# Side-chain replacements in a minibinder for an IS200-like transposase

The target is a transposase IS200-like domain-containing protein from Clostridia.

Target sequence: MSTPKVPWFPGASCHITARGNHRNDIFKDGEDFQYYLTLIEEALKYFEYDEYEIICYCLMDNHVHILVKTKDKAPGQFIGRVNAMYAKYFNKKYNYIGHLFQDRYHPEFIKSDEQMLEASRYIHLNPIRANMVERPEEYQWSSYGMYIGKKKEKLITTKEVLSYFQKINKRELYKNFVESAIRNKASL

Starting binder sequence: ELTVESFLRSPFNREVIRRDPRLRDYRAIGFKFNPATDKYLFLLFNPRIRDSRLVTLPADLRQ

A model of the two together, with the target as the first chain:
């Protein structure tokens, strides 16, 4: 019997996974990926930039990973809105009939500083585990480039994760932390 | 403000990390104090082999 999930509480951070039904691709071209990111921004605005902060993300062909910090509203309100609007776009664009996403998103609540750091690393290394790129910054549809200073910070807030690192060189130290796990994740 | 450098200025704090021979060649690259658990989380990195470790230590071991 698995350990019971910790229920959501105000202020909790959550690692959300949402997957396409039947493991189908939910993104087929760059426009689809970009539109999902646009919907994330629109959802943040809908909640007045007051209820949710995106810590990091990775959009894969058939699923998404989002690490979100909440305030007074549960993460399901955010992700449910984004995915519903994206499914409407997808169904219209591709003449898709049926439910694009599985009925339930999968939340994992962050319980410790260690878990926060590990979740951000896990999310950013997803394209490596999927053998889509050789270096994590090569994947266009993740937040990693913003963390290591190769892309302008948009949509996300890097401050909480980077605050764990020495202020001088914090982005390089985060890069070292993340990429050290590439050698150690063969069985993950 | 408590930093990795200020924490490690204490000989005792340095010795706690050195007690584990597997960590001898690691350098601290970050830390966080958790007041709810009264513990420090240290981020350690070995640049030679490019390996990182997360180590949690009780704050009451400070001197």
């Amino acid at each position: 019997m698995s350990t019971p999930k910790v229920p959501w509480f105000p202020g909790a951070s959550c690692h959300i996974t949402a997957r396409g039904n039947h493991r189908n691709d939910i993104f087929k071209d760059g426009e689809d990926f970009q539109y999902y990111l646009t919907l994330i921004e629109e959802a943040l605005k809908y909640f007045e930039y007051d209820e949710y902060e995106i810590i990091c993300y990775c959009l894969m062909d058939n699923h998404v990973h989002i690490l979100v910090k909440t305030k007074d509203k549960a993460p399901g309100q955010f992700i449910g809105r984004v995915n519903a609007m994206y499914a409407k776009y997808f169904n219209k664009k591709y003449n898709y009939i049926g439910h694009l996403f599985q009925d339930r998103y999968h939340p994992e609540f962050i319980k410790s500083d260690e878990q926060m750091l590990e979740a951000s690393r896990y999310i950013h290394l997803n394209p490596i585990r999927a053998n889509m790129v050789e270096r994590p910054e090569e994947y266009q549809w993740s937040s990693y480039g913003m963390y290591i200073g190769k892309k302008k910070e948009k949509l996300i807030t890097t401050k909480e994760v980077l605050s764990y690192f020495q202020k001088i060189n914090k982005r390089e130290l985060y890069k070292n932390f993340v990429e050290s796990a590439i050698r150690n994740k063969a069985s993950l | 403000e408590l930093t990795v450098e200020s924490f490690l200025r204490s000989p005792f704090n340095r010795e706690v990390i050195r007690r584990d021979p597997r960590l001898r060649d690691y350098r601290a690259i970050g830390f966080k104090f958790n007041p709810a658990t009264d513990k420090y989380l240290f981020l350690l990195f070995n640049p030679r082999i490019r390996d990182s470790r997360l180590v949690t230590l009780p704050a009451d071991l400070r001197q």

Every structure and binding outcome described here is a computational prediction, not a measurement.

## 1. I29Q/L54R

In the starting binder, the first parent sequence, Ile29 rests against target Phe165 and Leu173 and pairs its backbone with Gln166. Binder Leu54 lies among target Glu114, Leu117, Glu118 and Phe177. With I29Q/L54R, computed binding goes down sharply, and no reliable complex is predicted. Losing hydrophobic contact is the likely cause, though this design cannot separate the two replacements.

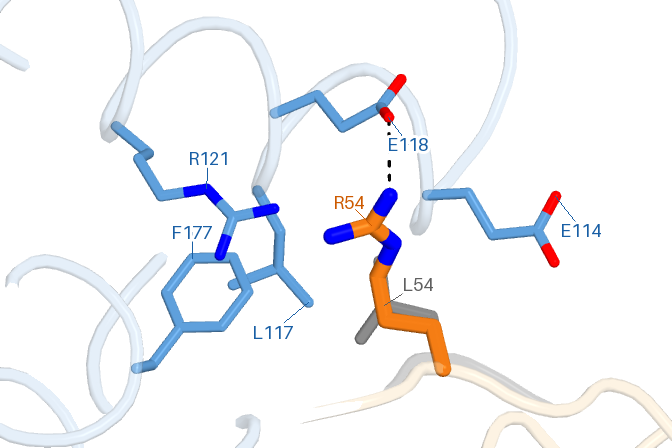
L54R beside target Glu114, Leu117, Glu118, Arg121 and Phe177, with the old side chain gray, the new one orange and target residues blue. Throughout, dashed lines are the polar contacts of just the one model drawn; a bond that most other predictions lack is treated as absent in the text.

## 2. L41H

L41H changes a leucine on the binder's second strand that touches target Asp113, Glu114 and Tyr164. The design scores far below the parent sequence and has no dependable placement. Histidine, being flatter and more polar, probably cannot reproduce leucine's fit against the tyrosine.

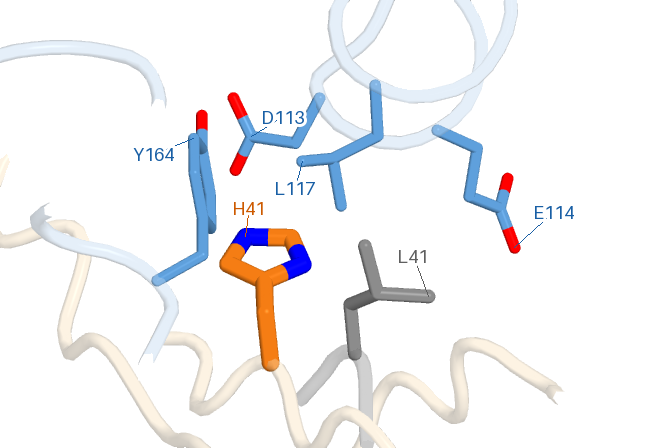
L41H with target Asp113, Glu114, Leu117 and Tyr164.

## 3. G30N

Gly30, on the binder's first strand, only grazes target Tyr164, Phe165 and Gln166, and G30N gives it a side chain. Computed binding drops steeply, leaving the docking uncertain. Both neighbouring binder residues form backbone hydrogen bonds to the target, so there may be room here only for glycine.

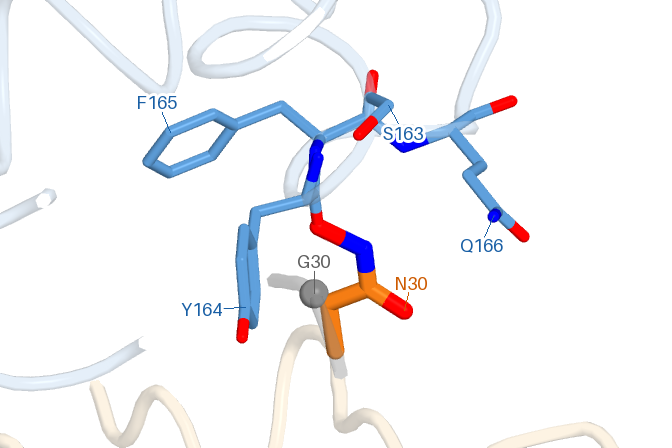
G30N with target Ser163, Tyr164, Phe165 and Gln166.

## 4. I29F

I29F enlarges the first-strand residue that meets target Phe165 and Leu173. This design scores below the parent sequence. The ring keeps those contacts and also reaches target Phe177, while the backbone bond to Gln166 survives. The contacts do not explain the loss, although beta-branched isoleucine may suit the strand better.

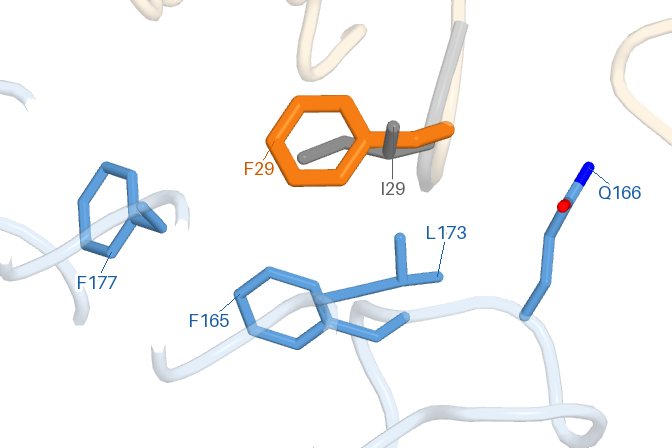
I29F with target Phe165, Gln166, Leu173 and Phe177.

## 5. F31I

Binder Phe31, replaced in F31I, shares a backbone hydrogen bond with target Tyr164. Computed binding is essentially unchanged, and the parent sequence keeps phenylalanine. Isoleucine makes the same bond, suggesting that this position works mainly through its backbone.

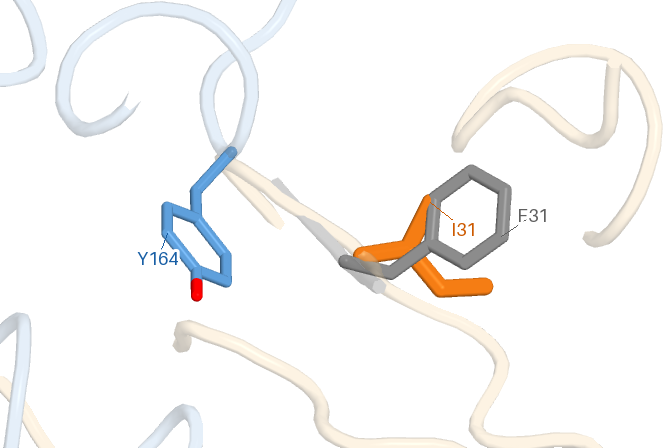
F31I with target Tyr164.

## 6. L54R

L54R now appears alone, removing the third-strand leucine that contacts target Glu114, Leu117, Glu118 and Phe177. The result falls far below the parent sequence, with no trustworthy bound arrangement. Although the glutamates could attract arginine, target Leu117 and Phe177 probably need a nonpolar partner. This replacement is enough to cause a loss like that of design 1.

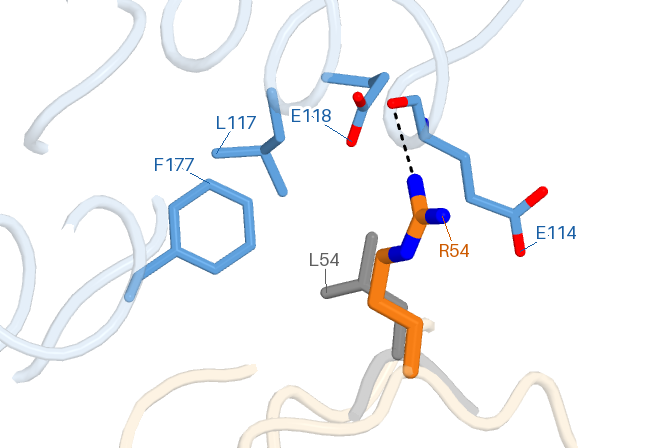
L54R with target Glu114, Leu117, Glu118 and Phe177.

## 7. F45A/D51P

F45A/D51P alters binder Phe45, which leans on target Asn176, and binder Asp51, which hydrogen-bonds to target Asn184. Computed binding goes down heavily, and the binder's position becomes uncertain. Alanine gives up the ring's surface and proline may distort the third strand, so either or both could be responsible.

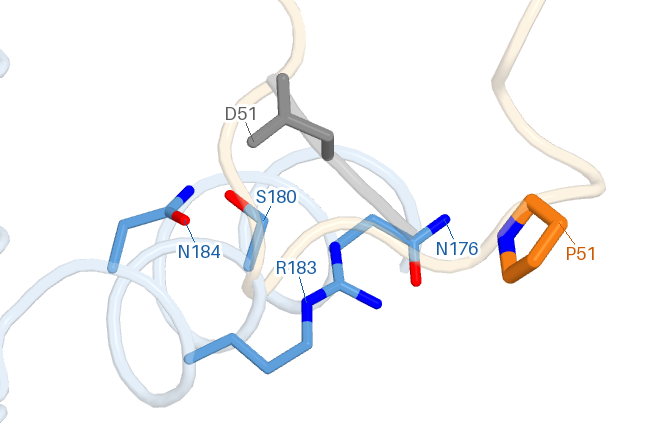
D51P laid onto the earlier design's pose, with target Asn176, Ser180, Arg183 and Asn184.

## 8. D51E

D51E lengthens the acidic side chain that bonds to target Asn184. The design scores about level with the parent sequence and is not carried forward. Glutamate loses that bond and merely brushes target Ser180, which suggests the bond contributes little.

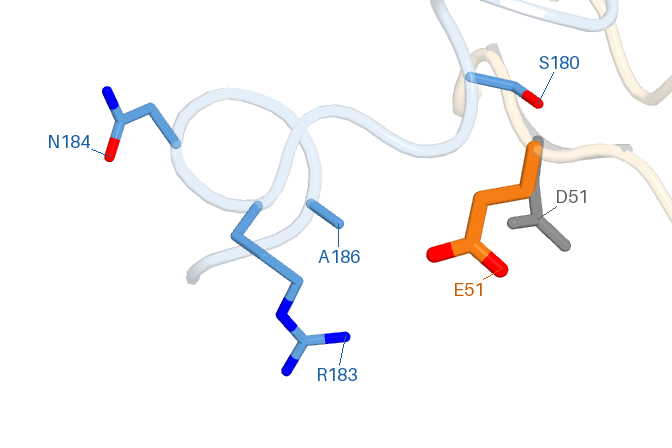
D51E with target Ser180, Arg183, Asn184 and Ala186.

## 9. F45I/L54Y

F45I/L54Y replaces the binder's ring beside target Asn176 and its leucine against target Glu114, Leu117, Glu118 and Phe177. The pair scores far below the parent sequence and yields no credible complex. Tyrosine may crowd the leucine's site, or isoleucine may cover too little of the ring's, but neither effect is isolated.

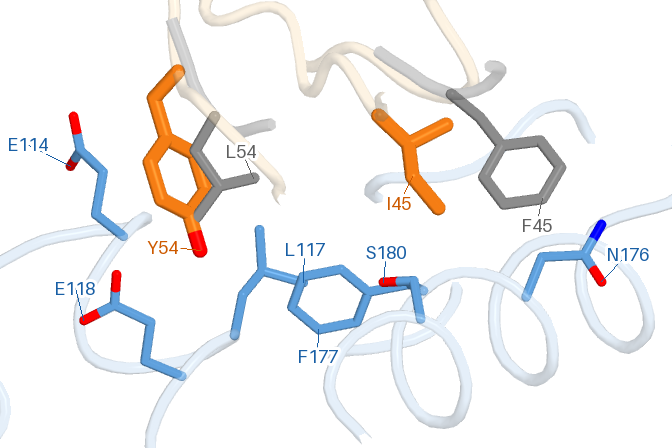
L54Y and F45I with target Glu114, Leu117, Glu118, Asn176, Phe177 and Ser180.

## 10. R50F

Arg50, on the binder's third strand, hydrogen-bonds through its backbone to target Arg183. With R50F, computed binding goes up, and this design becomes the parent sequence. In place of that bond, the new ring lies against target Asn176, Glu179 and Ser180, and elsewhere binder Glu5 gains a hydrogen bond to target Gln166. The ring probably helps by covering helix surface, and removing a positive charge near target Arg183 may also contribute.

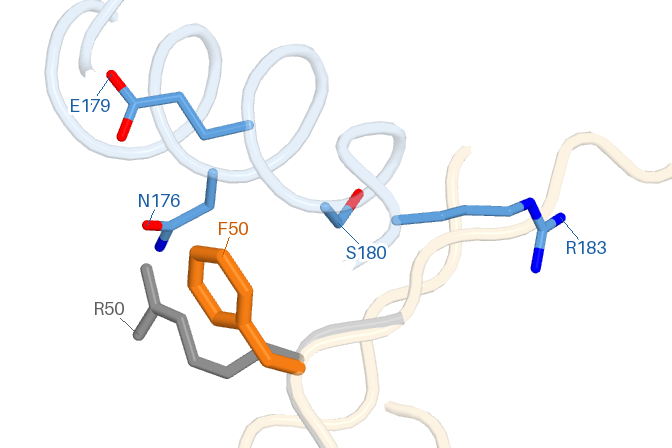
R50F with target Asn176, Glu179, Ser180 and Arg183.

## 11. L43Q

L43Q puts an amide on the second strand, where leucine nestles among target Leu117, Tyr164 and Phe165. The design lands far below the parent sequence, without a reliable docking. Burying a polar group in this hydrophobic patch is probably costly.

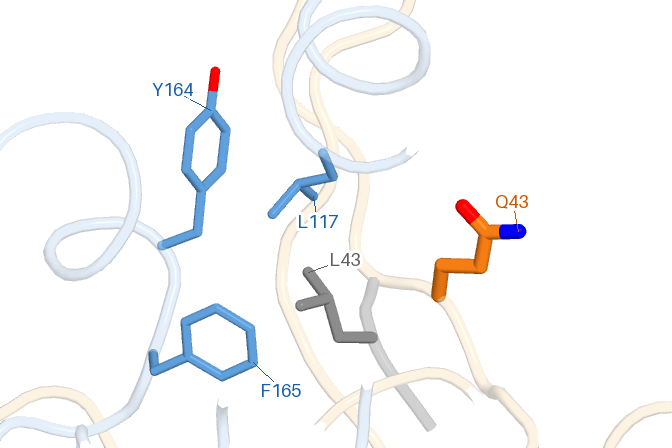
L43Q laid onto the earlier design's pose, with target Leu117, Tyr164 and Phe165.

## 12. L43W

L43W swaps the same leucine, next to target Leu117, Tyr164 and Phe165, for tryptophan. Computed binding again goes down sharply, and no clear binding mode emerges. Hydrophobic character alone seems insufficient, as the double ring is probably too large.

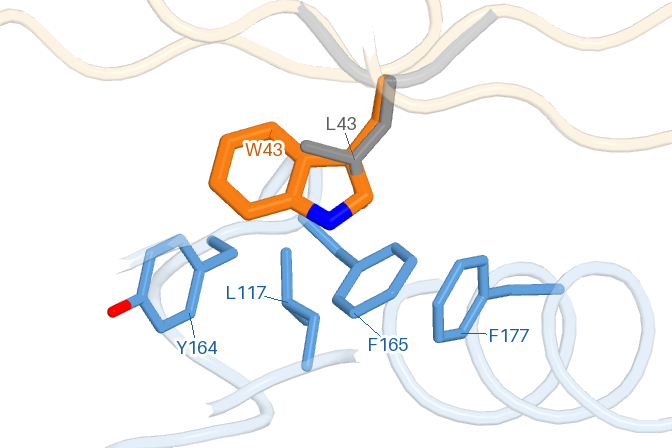
L43W laid onto the earlier design's pose, with target Leu117, Tyr164, Phe165 and Phe177.

## 13. L43Y/D51F

L43Y/D51F replaces the leucine facing target Leu117, Tyr164 and Phe165, along with an aspartate that now only skims target Ser180. This design scores far below the parent sequence and cannot be placed with confidence. Crowding at binder position 43 would agree with the tryptophan result, but D51F may share the blame.

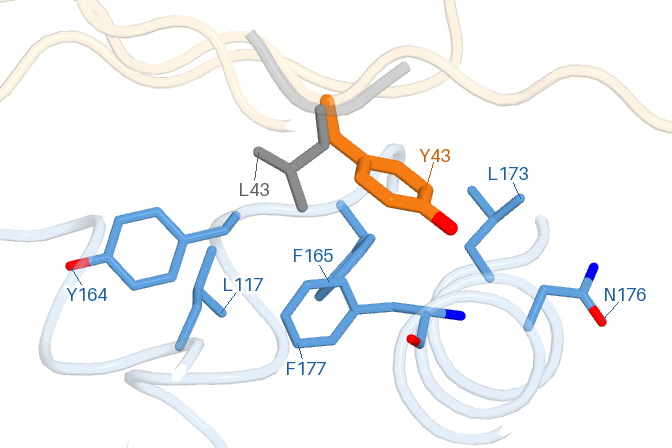
L43Y with target Leu117, Tyr164, Phe165, Leu173, Asn176 and Phe177.

## 14. E5L

Glu5, in the binder's first helix, hydrogen-bonds to target Gln166 in the parent sequence. E5L scores above that sequence and is carried forward. Leucine makes no lasting target contact, while binder Leu41 regains the contact with target Tyr164 that it had at the start. The benefit may be indirect, perhaps through leucine stabilizing the binder's fold.

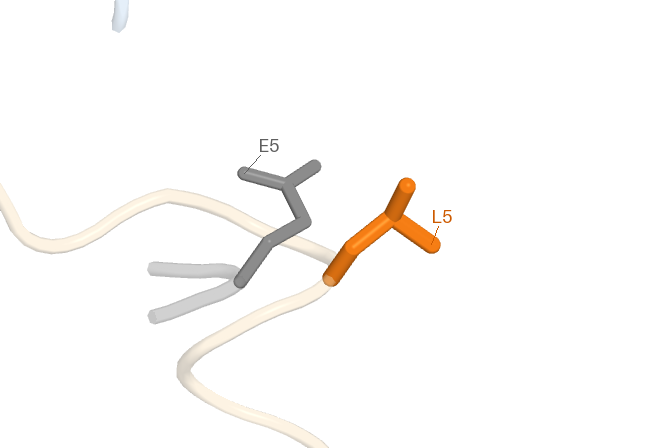
E5L, with the old binder laid onto the new pose and no target residue close enough to draw.

## 15. F33Y/L43I

F33Y/L43I changes a first-strand phenylalanine with no persistent target contact and the leucine touching target Leu117, Tyr164 and Phe165. Computed binding goes up, and both replacements join the parent sequence. Binder Tyr33 still makes no consistent contact, whereas Ile43 keeps leucine's partners and adds target Phe177. Isoleucine plausibly improves the fit by changing shape without adding bulk or polarity, but the gain cannot be assigned to either replacement alone.

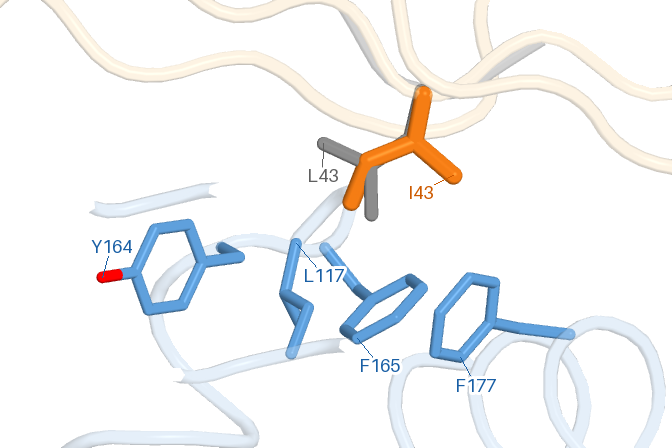
L43I with target Leu117, Tyr164, Phe165 and Phe177.

## 16. L5E

L5E restores glutamate at binder position 5, where leucine has no regular target partner. The design scores below the parent sequence, so leucine stays. Glutamate does not recover its bond to target Gln166. The preference agrees with design 14, but direct contacts do not explain it.

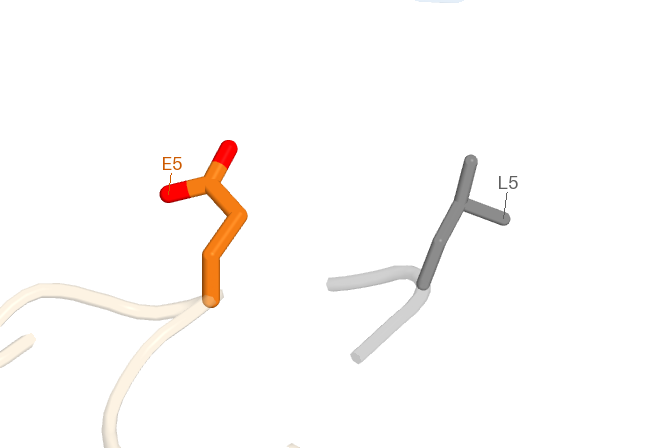
L5E, with the old binder laid onto the new pose and no target residue near enough to show.

## The resulting binder

Design 15 is the best overall, carrying E5L/F33Y/L43I/R50F. It scores far above the starting binder, and its interface is predicted with confidence.

Final binder sequence: ELTVLSFLRSPFNREVIRRDPRLRDYRAIGFKYNPATDKYLFILFNPRIFDSRLVTLPADLRQ

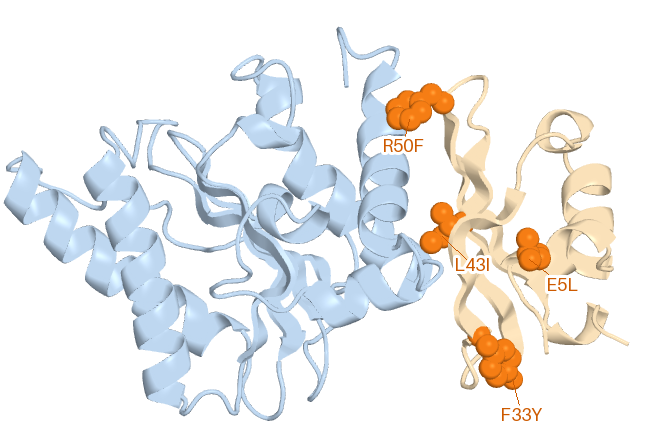
The whole final complex, with the target pale blue, the binder pale orange and side chains that differ from the start as orange spheres.

## What this target wants

The predictions favor a binder whose first strand pairs with the backbone of target Tyr164 and Gln166, through positions 31 and 29, with glycine between them. Position 31 accepts either phenylalanine or isoleucine.

They also favor medium-sized aliphatic side chains at the center: binder Ile29, Leu41, Leu54 and isoleucine or leucine at 43, which together cover target Leu117, Tyr164, Phe165, Leu173 and Phe177. Aromatic rings suit the helix surface around target Asn176, where binder Phe45 and Phe50 sit. Outside the direct interface, leucine is preferred to glutamate at binder position 5.

Polar contacts complete the final model. Binder Lys32 and Asp51 form salt bridges with target Asp113 and Arg183, respectively, and binder Ser52 hydrogen-bonds to target Arg121 and Ser180, though no design isolates the value of these bonds.

For predicted binding, the things to avoid are polar or charged groups in the aliphatic center, large rings at binder positions 29 and 43, added bulk at position 30 and, less certainly, proline in the third strand.